# Side-chain swaps in a minibinder against a bacterial hydrogenase

Target, a bacterial hydrogenase or one domain of it: MPEVELEPEERNKVDKIISRYDGDREILIPILQDITTEFNWLPPGTLARVSETKQIPIEHILRIATFYKAFSLKPRGKHIITVCVGTACHVKGAQRILDRLERELGIQTGETTPDMRFTLEAVRCLGCCGLAPVVTVGEELFGQMNPAKAAAMIDRYQE

Starting minibinder, 85 residues: FDYKRYERLNDKVYEMIKKGLSGDREKFRNFRAELERLLREMGGEKAERYLRKLRNVKSIAYLFLLVNYIMWNYLREEIRRRLSQ

This is the structural model for those sequences.
Amino acid sequence: MPEVELEPEERNKVDKIISRYDGDREILIPILQDITTEFNWLPPGTLARVSETKQIPIEHILRIATFYKAFSLKPRGKHIITVCVGTACHVKGAQRILDRLERELGIQTGETTPDMRFTLEAVRCLGCCGLAPVVTVGEELFGQMNPAKAAAMIDRYQE
Amino acid sequence: FDYKRYERLNDKVYEMIKKGLSGDREKFRNFRAELERLLREMGGEKAERYLRKLRNVKSIAYLFLLVNYIMWNYLREEIRRRLSQ
């Protein structure tokens, strides 16, 4: 297995997570959940550390990580921007909002900015059709959006 | 550093893992060769260290870890650079 290194603080965090689970053969999923909570995704160094510490084959870890959609094997941005492209939002111009966000962020839908600040997604249903067009950032919801509001919205999350 | 080329390789490797095809030896050889080519184009001391790590890569699963490690190191350095300015 190639040596994939963690920075000291990353290693301390993952070692603490691993230490919570002892003697139980079904500990992998809770460990991966805790790593996701801490890091927002499953960094390769954390998976290597779990494999080494708990003697779980890396292939098994990756099989579990790819099976559950809650786990991401790709870096995710600090802020997840989700644009609703369901029928109501589509009629009211959700594509123009996506186009503006792609330009402002310099990425395509489904991608993450190089500085790891934003991930841009589109979903078909947010359950808020009366507020169309809808955009969320994390748990914060923005209704009646347009391209100009979307550009201004990004400025609130530049940290 | 050509992050997009590494990302495209990473996507190919991820799809093999997702499809349960991580044992495909021909695809492994092709992906390993592609990473080696990218690293030789990068050059320098970091590339030589990554090439040494690549010698120990025997599977698509290990290749995935290394490609992601290379990309993540670049992203961490970019973030630190932005924070120090």

The site combines hydrophobic target residues, including Pro44, Ile58, Leu62, Leu73 and Met116, with an acidic N-terminal stretch and the charged Lys74 and Glu111. The binder meets it mainly through helices 1 and 4. All structures and outcomes here are computed from models of the interface, and none is measured.

Each candidate is made from, and compared with, the best design so far, called the template. Residues belong to the binder unless marked as the target's.

## R82K

Would the R82K candidate bind better or worse than the template?

Prediction: Neither; about the same.

Arg82, at the end of helix 4, rests against target Asp115, while lysine touches target Pro114 instead. Both side chains are long and positive, which may make them interchangeable here. The starting design remains the template.

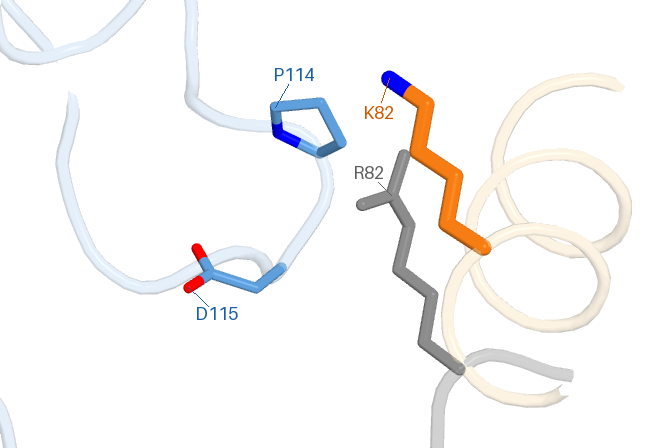
R82K beside target Pro114 and Asp115, with the old side chain gray, the new one orange and target residues blue. Throughout, dashed lines are the polar contacts of just the one model drawn; the text follows the consensus of the predictions, so the two can differ.

## A61M and L66R

Is binding diminished with A61M and L66R?

Prediction: Yes, greatly diminished.

On helix 4, Ala61 sits against target Glu59 and Leu66 grazes target Pro2. The candidate cannot be placed reliably on the target, so no new contacts explain the loss. Added bulk or a misplaced charge could be responsible. Neither swap is kept.

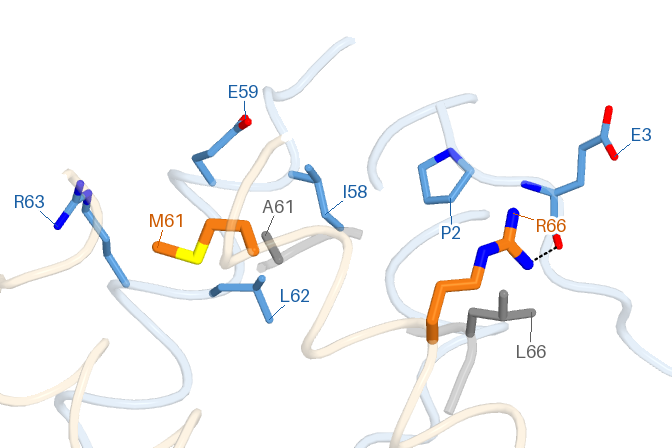
A61M and L66R with target Pro2, Glu3, Ile58, Glu59 and Leu62.

## L65Y and L66Y

What is the binding outcome of L65Y with L66Y?

Prediction: A large reduction.

Leu65 on helix 4 nestles among target Met1, Pro44 and Ile58, while Leu66 lies at the margin. Modelling finds no dependable arrangement for this candidate. Tyrosine may be too large and polar for the hydrophobic space around Leu65, though either swap could contribute. The template stands.

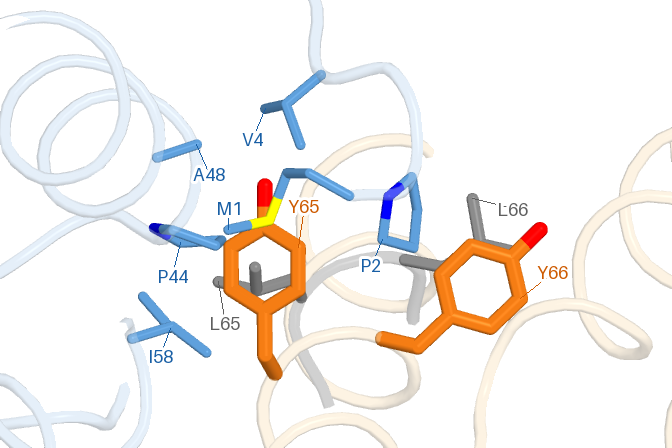
L65Y and L66Y with target Met1, Pro2, Pro44 and Ile58.

## K4A and F64V

Should K4A with F64V be considered a gain-of-binding candidate?

Prediction: No, it loses binding.

Lys4 on helix 1 forms a salt bridge with target Glu111, and Phe64 on helix 4 covers target Leu62 and Leu73. Neither shorter replacement keeps a steady hold on the target. Gains elsewhere, including a salt bridge from binder Glu7 to target Lys74, apparently fail to compensate, and the pair is dropped.

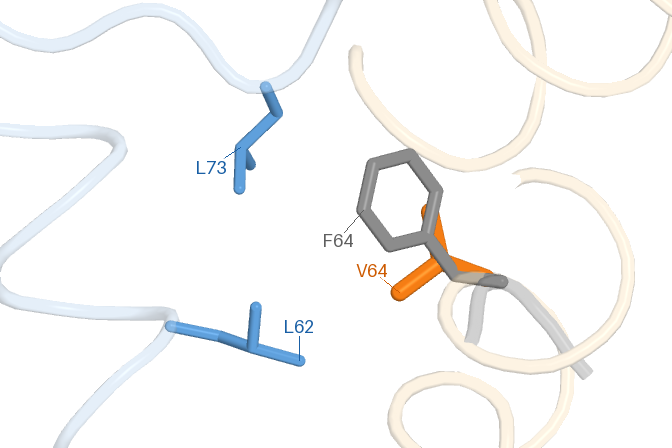
F64V with target Leu62 and Leu73.

## D11L and L65W

Is the candidate with D11L and L65W worth synthesizing for tighter binding?

Prediction: No, it probably binds far worse.

Leucine cannot form the salt bridge that Asp11 on helix 1 makes with target Lys74. Tryptophan may also overfill the space Leu65 occupies by target Pro44 and Ile58. Both explanations are inferences, since the candidate's placement is uncertain. The template is unchanged.

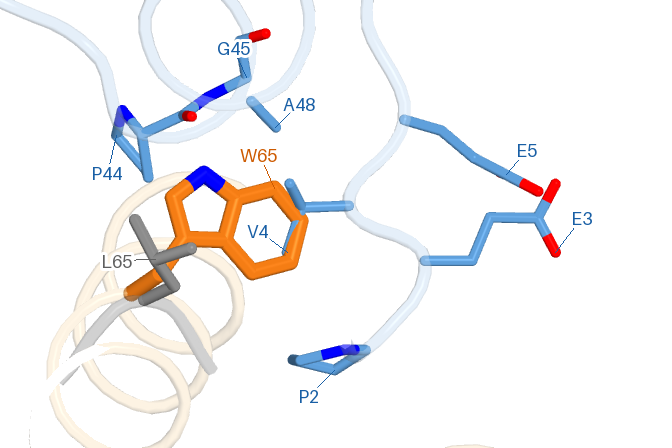
L65W, with the candidate overlaid on the earlier design's pose, near target Pro2, Val4, Pro44 and Gly45.

## Y14F and R82Y

Do Y14F and R82Y leave binding unchanged?

Prediction: No, binding goes down.

Phe14 on helix 1 keeps tyrosine's packing against target Thr66 and Leu73, and Tyr82 meets target Asp115 as arginine does. The contacts do not explain the drop. Losing a hydroxyl, or a positive charge near an aspartate, might matter. Both swaps are set aside.

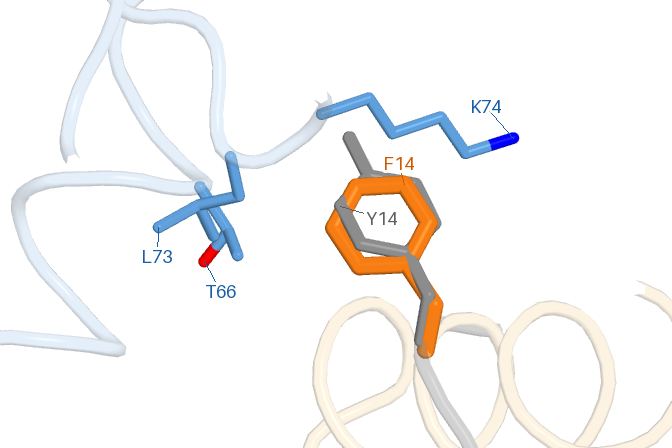
Y14F with target Thr66, Leu73 and Lys74.

## K18V

Would K18V make the binder hold the target better or worse?

Prediction: Neither; about the same.

Lys18 on helix 1 only brushes target Thr66, whereas valine settles against it. Valine suits the threonine's methyl group, but the added contact seems too modest to matter. The template keeps Lys18.

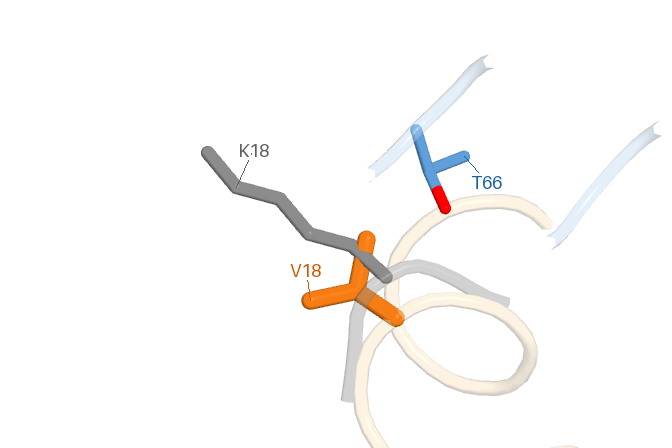
K18V with target Thr66.

## D11E and I17H

Is binding diminished in the candidate carrying D11E and I17H?

Prediction: Yes, sharply.

Both helix 1 positions keep their partners: Glu11 pairs with target Lys74, and His17 lies against target Leu62. Elsewhere, Lys4 loses its salt bridge to target Glu111, and Trp72 trades target Pro75 for target Leu6 and Glu10. Polar histidine may suit leucine poorly, or the longer acid may shift the helix. Neither is adopted.

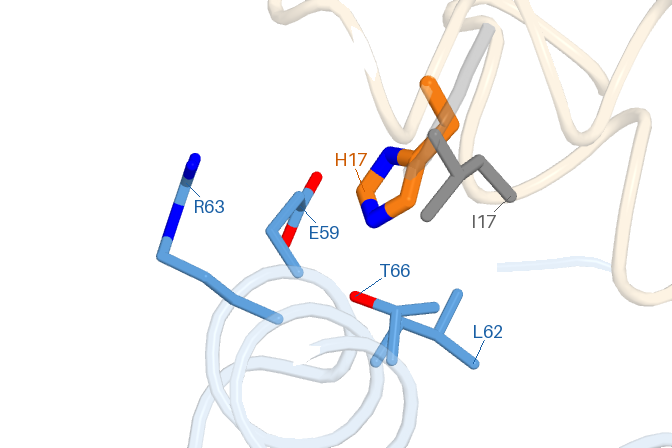
I17H with target Glu59, Leu62, Arg63 and Thr66.

## S22F and Y62F

What is the binding outcome of S22F with Y62F?

Prediction: An improvement.

Ser22, in a loop, has no lasting contact with the target. Phenylalanine reaches target Glu59, Leu62 and Arg63, where a ring can cover both the leucine and the hydrocarbon stems of the charged residues. On helix 4, Phe62 retains tyrosine's contacts with target Met1, Pro2 and Ile58, a nonpolar patch with little obvious use for a hydroxyl.

The new loop packing is a plausible cause, but neither swap is tested alone. Both enter the template.

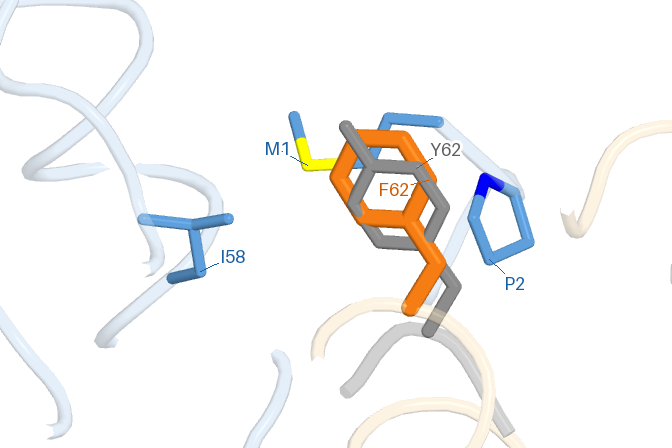
Y62F with target Met1, Pro2 and Ile58.

## K53H and L66I

Does K53H with L66I count as a gain-of-binding candidate?

Prediction: No, it loses binding.

Lys53 on helix 3 hydrogen-bonds to the backbone of target Glu3. Histidine packs against and hydrogen-bonds to that residue, but without the backbone link. Ile66 stays as marginal as leucine, and Leu65 loses touch with target Met1. A poorer fit along the target's N-terminus may be the cost. The pair is discarded.

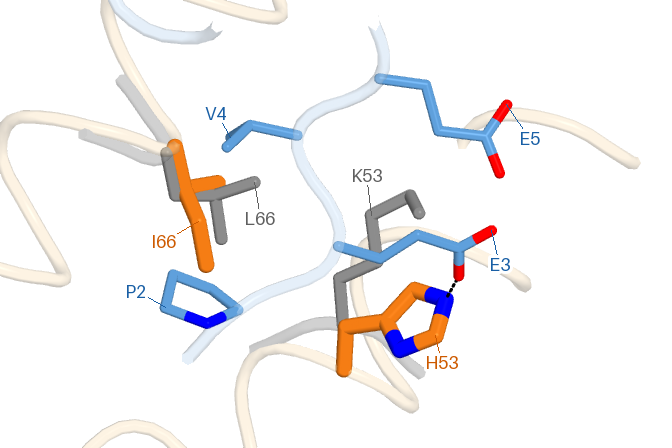
K53H and L66I with target Pro2, Glu3, Val4 and Glu5.

## A61N and R76K

If tighter binding is the goal, is A61N with R76K worth making?

Prediction: No, it probably binds worse.

Asn61 extends beyond target Glu59 to target Leu62, while Ile17 and Phe22 lose contact with that leucine, suggesting crowding. On helix 4, Lys76 preserves arginine's salt bridges to target Glu7 and Glu10 but not its packing against the former. Either change could hurt, and neither carries forward.

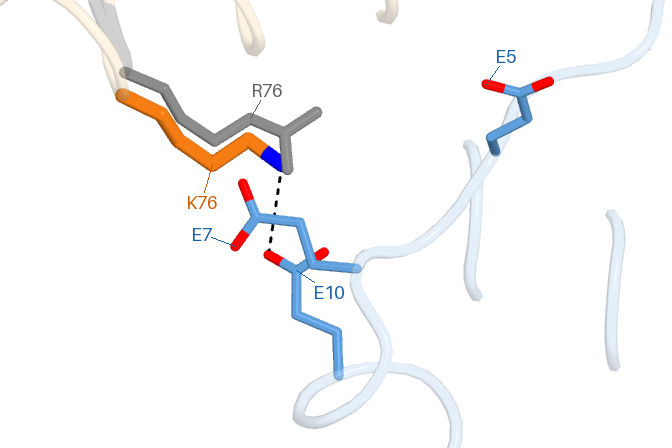
R76K with target Glu5, Glu7 and Glu10.

## L75M

Does L75M leave binding unchanged?

Prediction: No, binding goes up.

In the current template, Leu75 on helix 4 touches target Pro75. Methionine keeps that contact and also reaches target Met116, probably because its longer, flexible chain fits this hydrophobic surface better.

The surroundings adjust too. Tyr3 gains contact with target Met116 as Ile79 loses it, and Lys4 exchanges its salt bridge to target Glu111 for a hydrogen bond to the backbone of target Gly106. This candidate becomes the template.

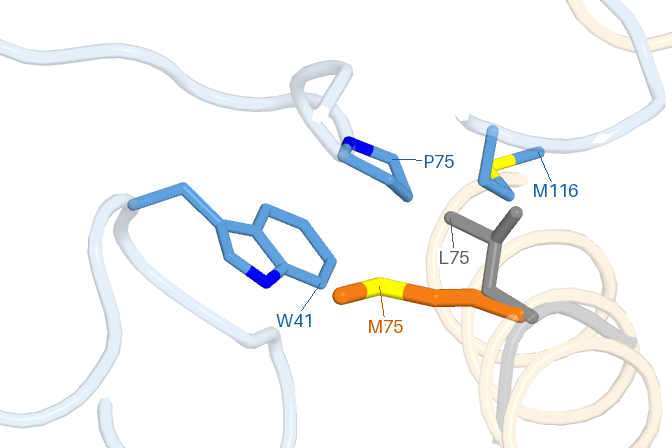
L75M, with the old binder overlaid on the new pose, beside target Trp41, Pro75 and Met116.

## Y3F

Would the Y3F candidate bind better or worse than the template?

Prediction: Worse than the template.

Tyr3 on helix 1 leans on target Met116, but phenylalanine merely skims target Thr112. Salt bridges from binder Glu7 to target Lys74 and from Arg8 to target Glu111 also disappear. Only a hydroxyl is removed, so that group may help position this end of the helix. Tyr3 stays.

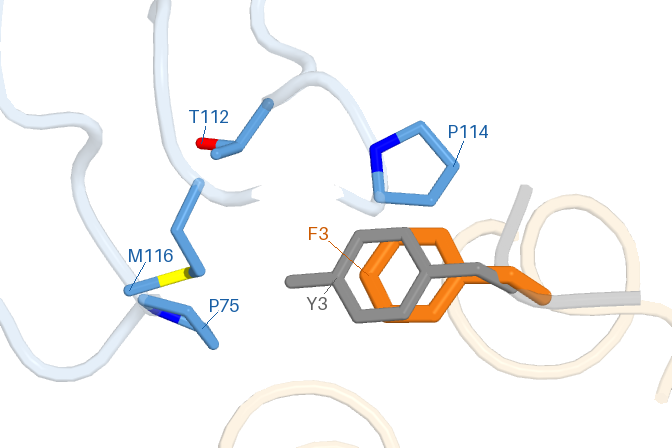
Y3F with target Pro75, Thr112, Pro114 and Met116.

## Y3L and F22Y

Is binding diminished with Y3L and F22Y?

Prediction: Yes, diminished.

Leu3 meets target Pro114 instead of target Met116, and binder Glu7 again loses target Lys74. Tyr22 keeps the loop's contact with target Glu59 but gives up target Arg63. Removing Tyr3 could be enough to explain the result, so the effect of a hydroxyl at position 22 is unresolved. The template takes neither swap.

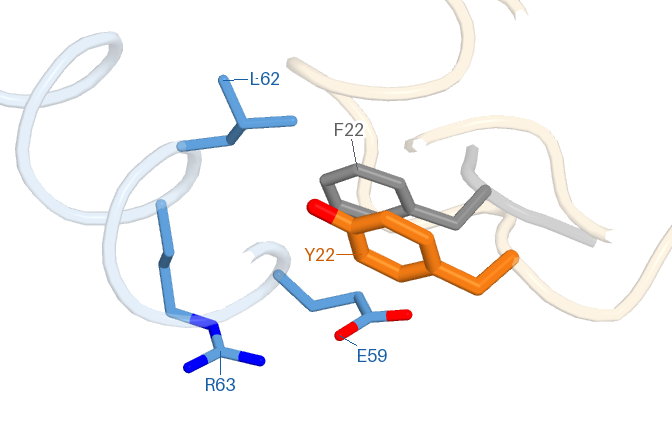
F22Y with target Glu59, Leu62 and Arg63.

## R76K

What is the binding outcome of R76K alone?

Prediction: A reduction.

Lysine still pairs with target Glu7 and Glu10. It lacks arginine's hydrogen bond to the backbone of target Glu5 and its packing against target Glu7, and salt bridges from helix 1 are lost too. Charge alone seems insufficient here, where arginine's broad guanidinium group offers more hydrogen-bond donors and more surface. Arg76 is retained.

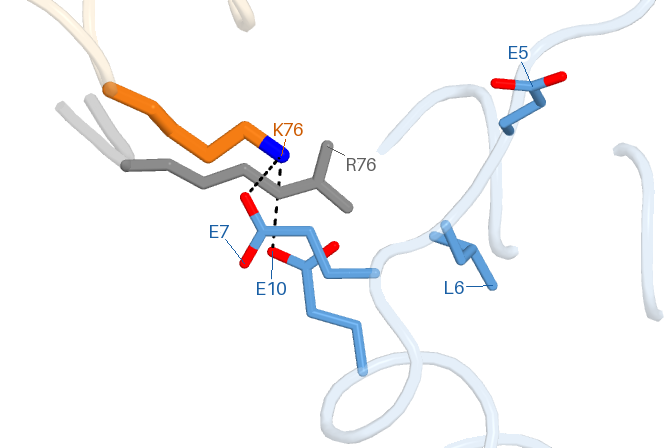
R76K with target Glu5, Leu6, Glu7 and Glu10.

## A61L

Should A61L be considered a gain-of-binding swap?

Prediction: No, the effect is neutral.

Leucine keeps alanine's contact with target Glu59 and adds target Leu62. Meanwhile, Ile17 comes away from target Leu62, and Phe22 from target Glu59. The larger side chain appears to take over surface its neighbours already cover. Ala61 stays in the template.

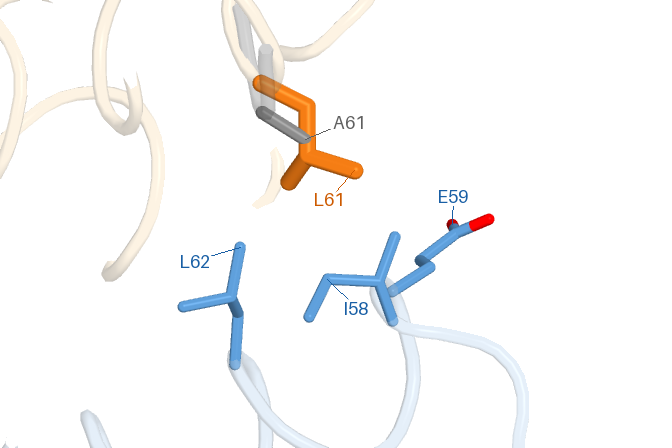
A61L with target Ile58, Glu59 and Leu62.

## F62W and L65R

Is the candidate with F62W and L65R worth synthesizing for tighter binding?

Prediction: No, it probably binds much worse.

Phe62 and Leu65 together cover target Met1, Pro2, Pro44 and Ile58. No trustworthy binding geometry emerges after the swaps. Burying arginine's charge in this nonpolar patch is likely to be costly, and tryptophan may add crowding. Both are left out.

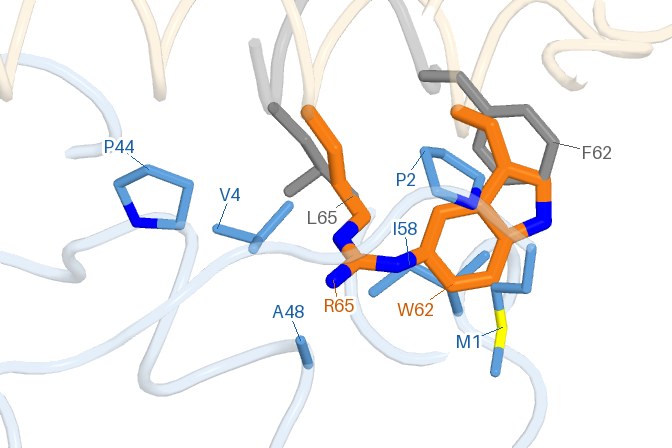
L65R and F62W with target Met1, Pro2, Pro44 and Ile58.

## L66F and Y69F

Do L66F and Y69F leave binding unchanged?

Prediction: No, binding goes down.

On helix 4, Phe69 still lies against target Val4 and Glu5, but tyrosine's hydrogen bond to the backbone of target Glu5 is gone. Position 66 remains peripheral, and helix 1 loses backbone links to target Gly106 and Thr112. The missing hydroxyl is a reasonable suspect, although it is not tested separately. The template stands.

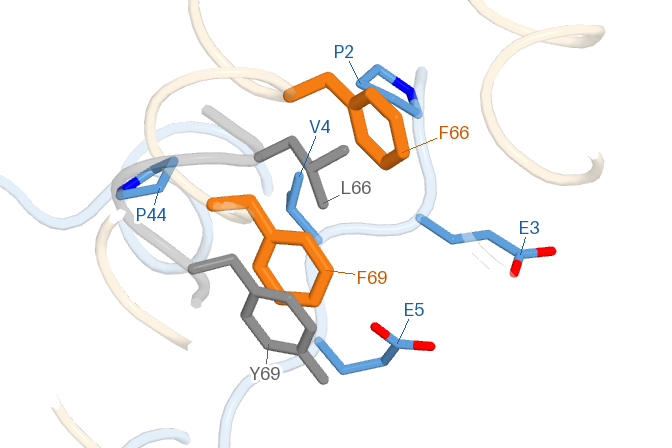
Y69F and L66F with target Pro2, Glu3, Val4, Glu5 and Pro44.

## The design with S22F, Y62F and L75M

The best design overall carries S22F, Y62F and L75M. It is predicted to bind far better than the starting design, and its interface is modelled with confidence.

Final sequence: FDYKRYERLNDKVYEMIKKGLFGDREKFRNFRAELERLLREMGGEKAERYLRKLRNVKSIAFLFLLVNYIMWNYMREEIRRRLSQ

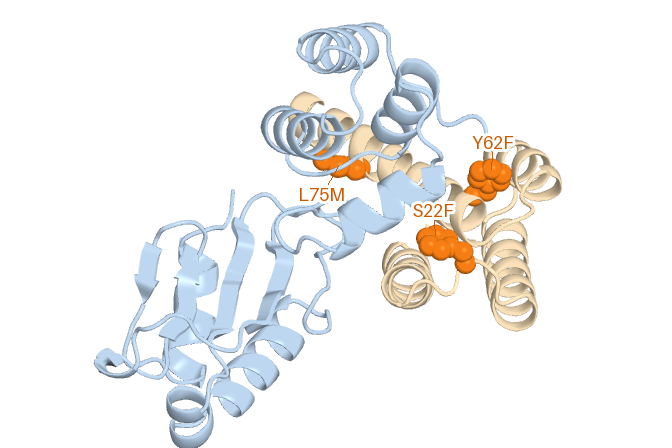
The whole final complex, with the target pale blue, the binder pale orange and the side chains from S22F, Y62F and L75M as orange spheres.

## What this target wants from a binder

The predictions favor a hydrophobic face on helix 4. Phe62 and Leu65 cover the patch around target Met1 and Ile58, Phe64 meets target Leu62 and Leu73, and Trp72, never swapped, lies by target Trp41 and Pro44. Flexible methionine is preferred to leucine at position 75. Phenylalanine at loop position 22, favored together with Phe62, extends the interface to target Arg63.

Around that face, the models favor specific polar groups. Single swaps support tyrosine at position 3 and arginine at position 76. Evidence from paired swaps is less direct, but points to keeping Asp11 opposite target Lys74, and Lys53 and Tyr69 as donors to the target's N-terminal backbone.

The predictions argue against large aromatic or charged residues at position 65, although each comes with a second swap. Shrinking Phe64 or making Ile17 polar looks unfavorable, with the same caveat. The single swaps at positions 18, 61 and 82 bring no computed benefit, so an added contact is best judged alongside what its neighbours give up.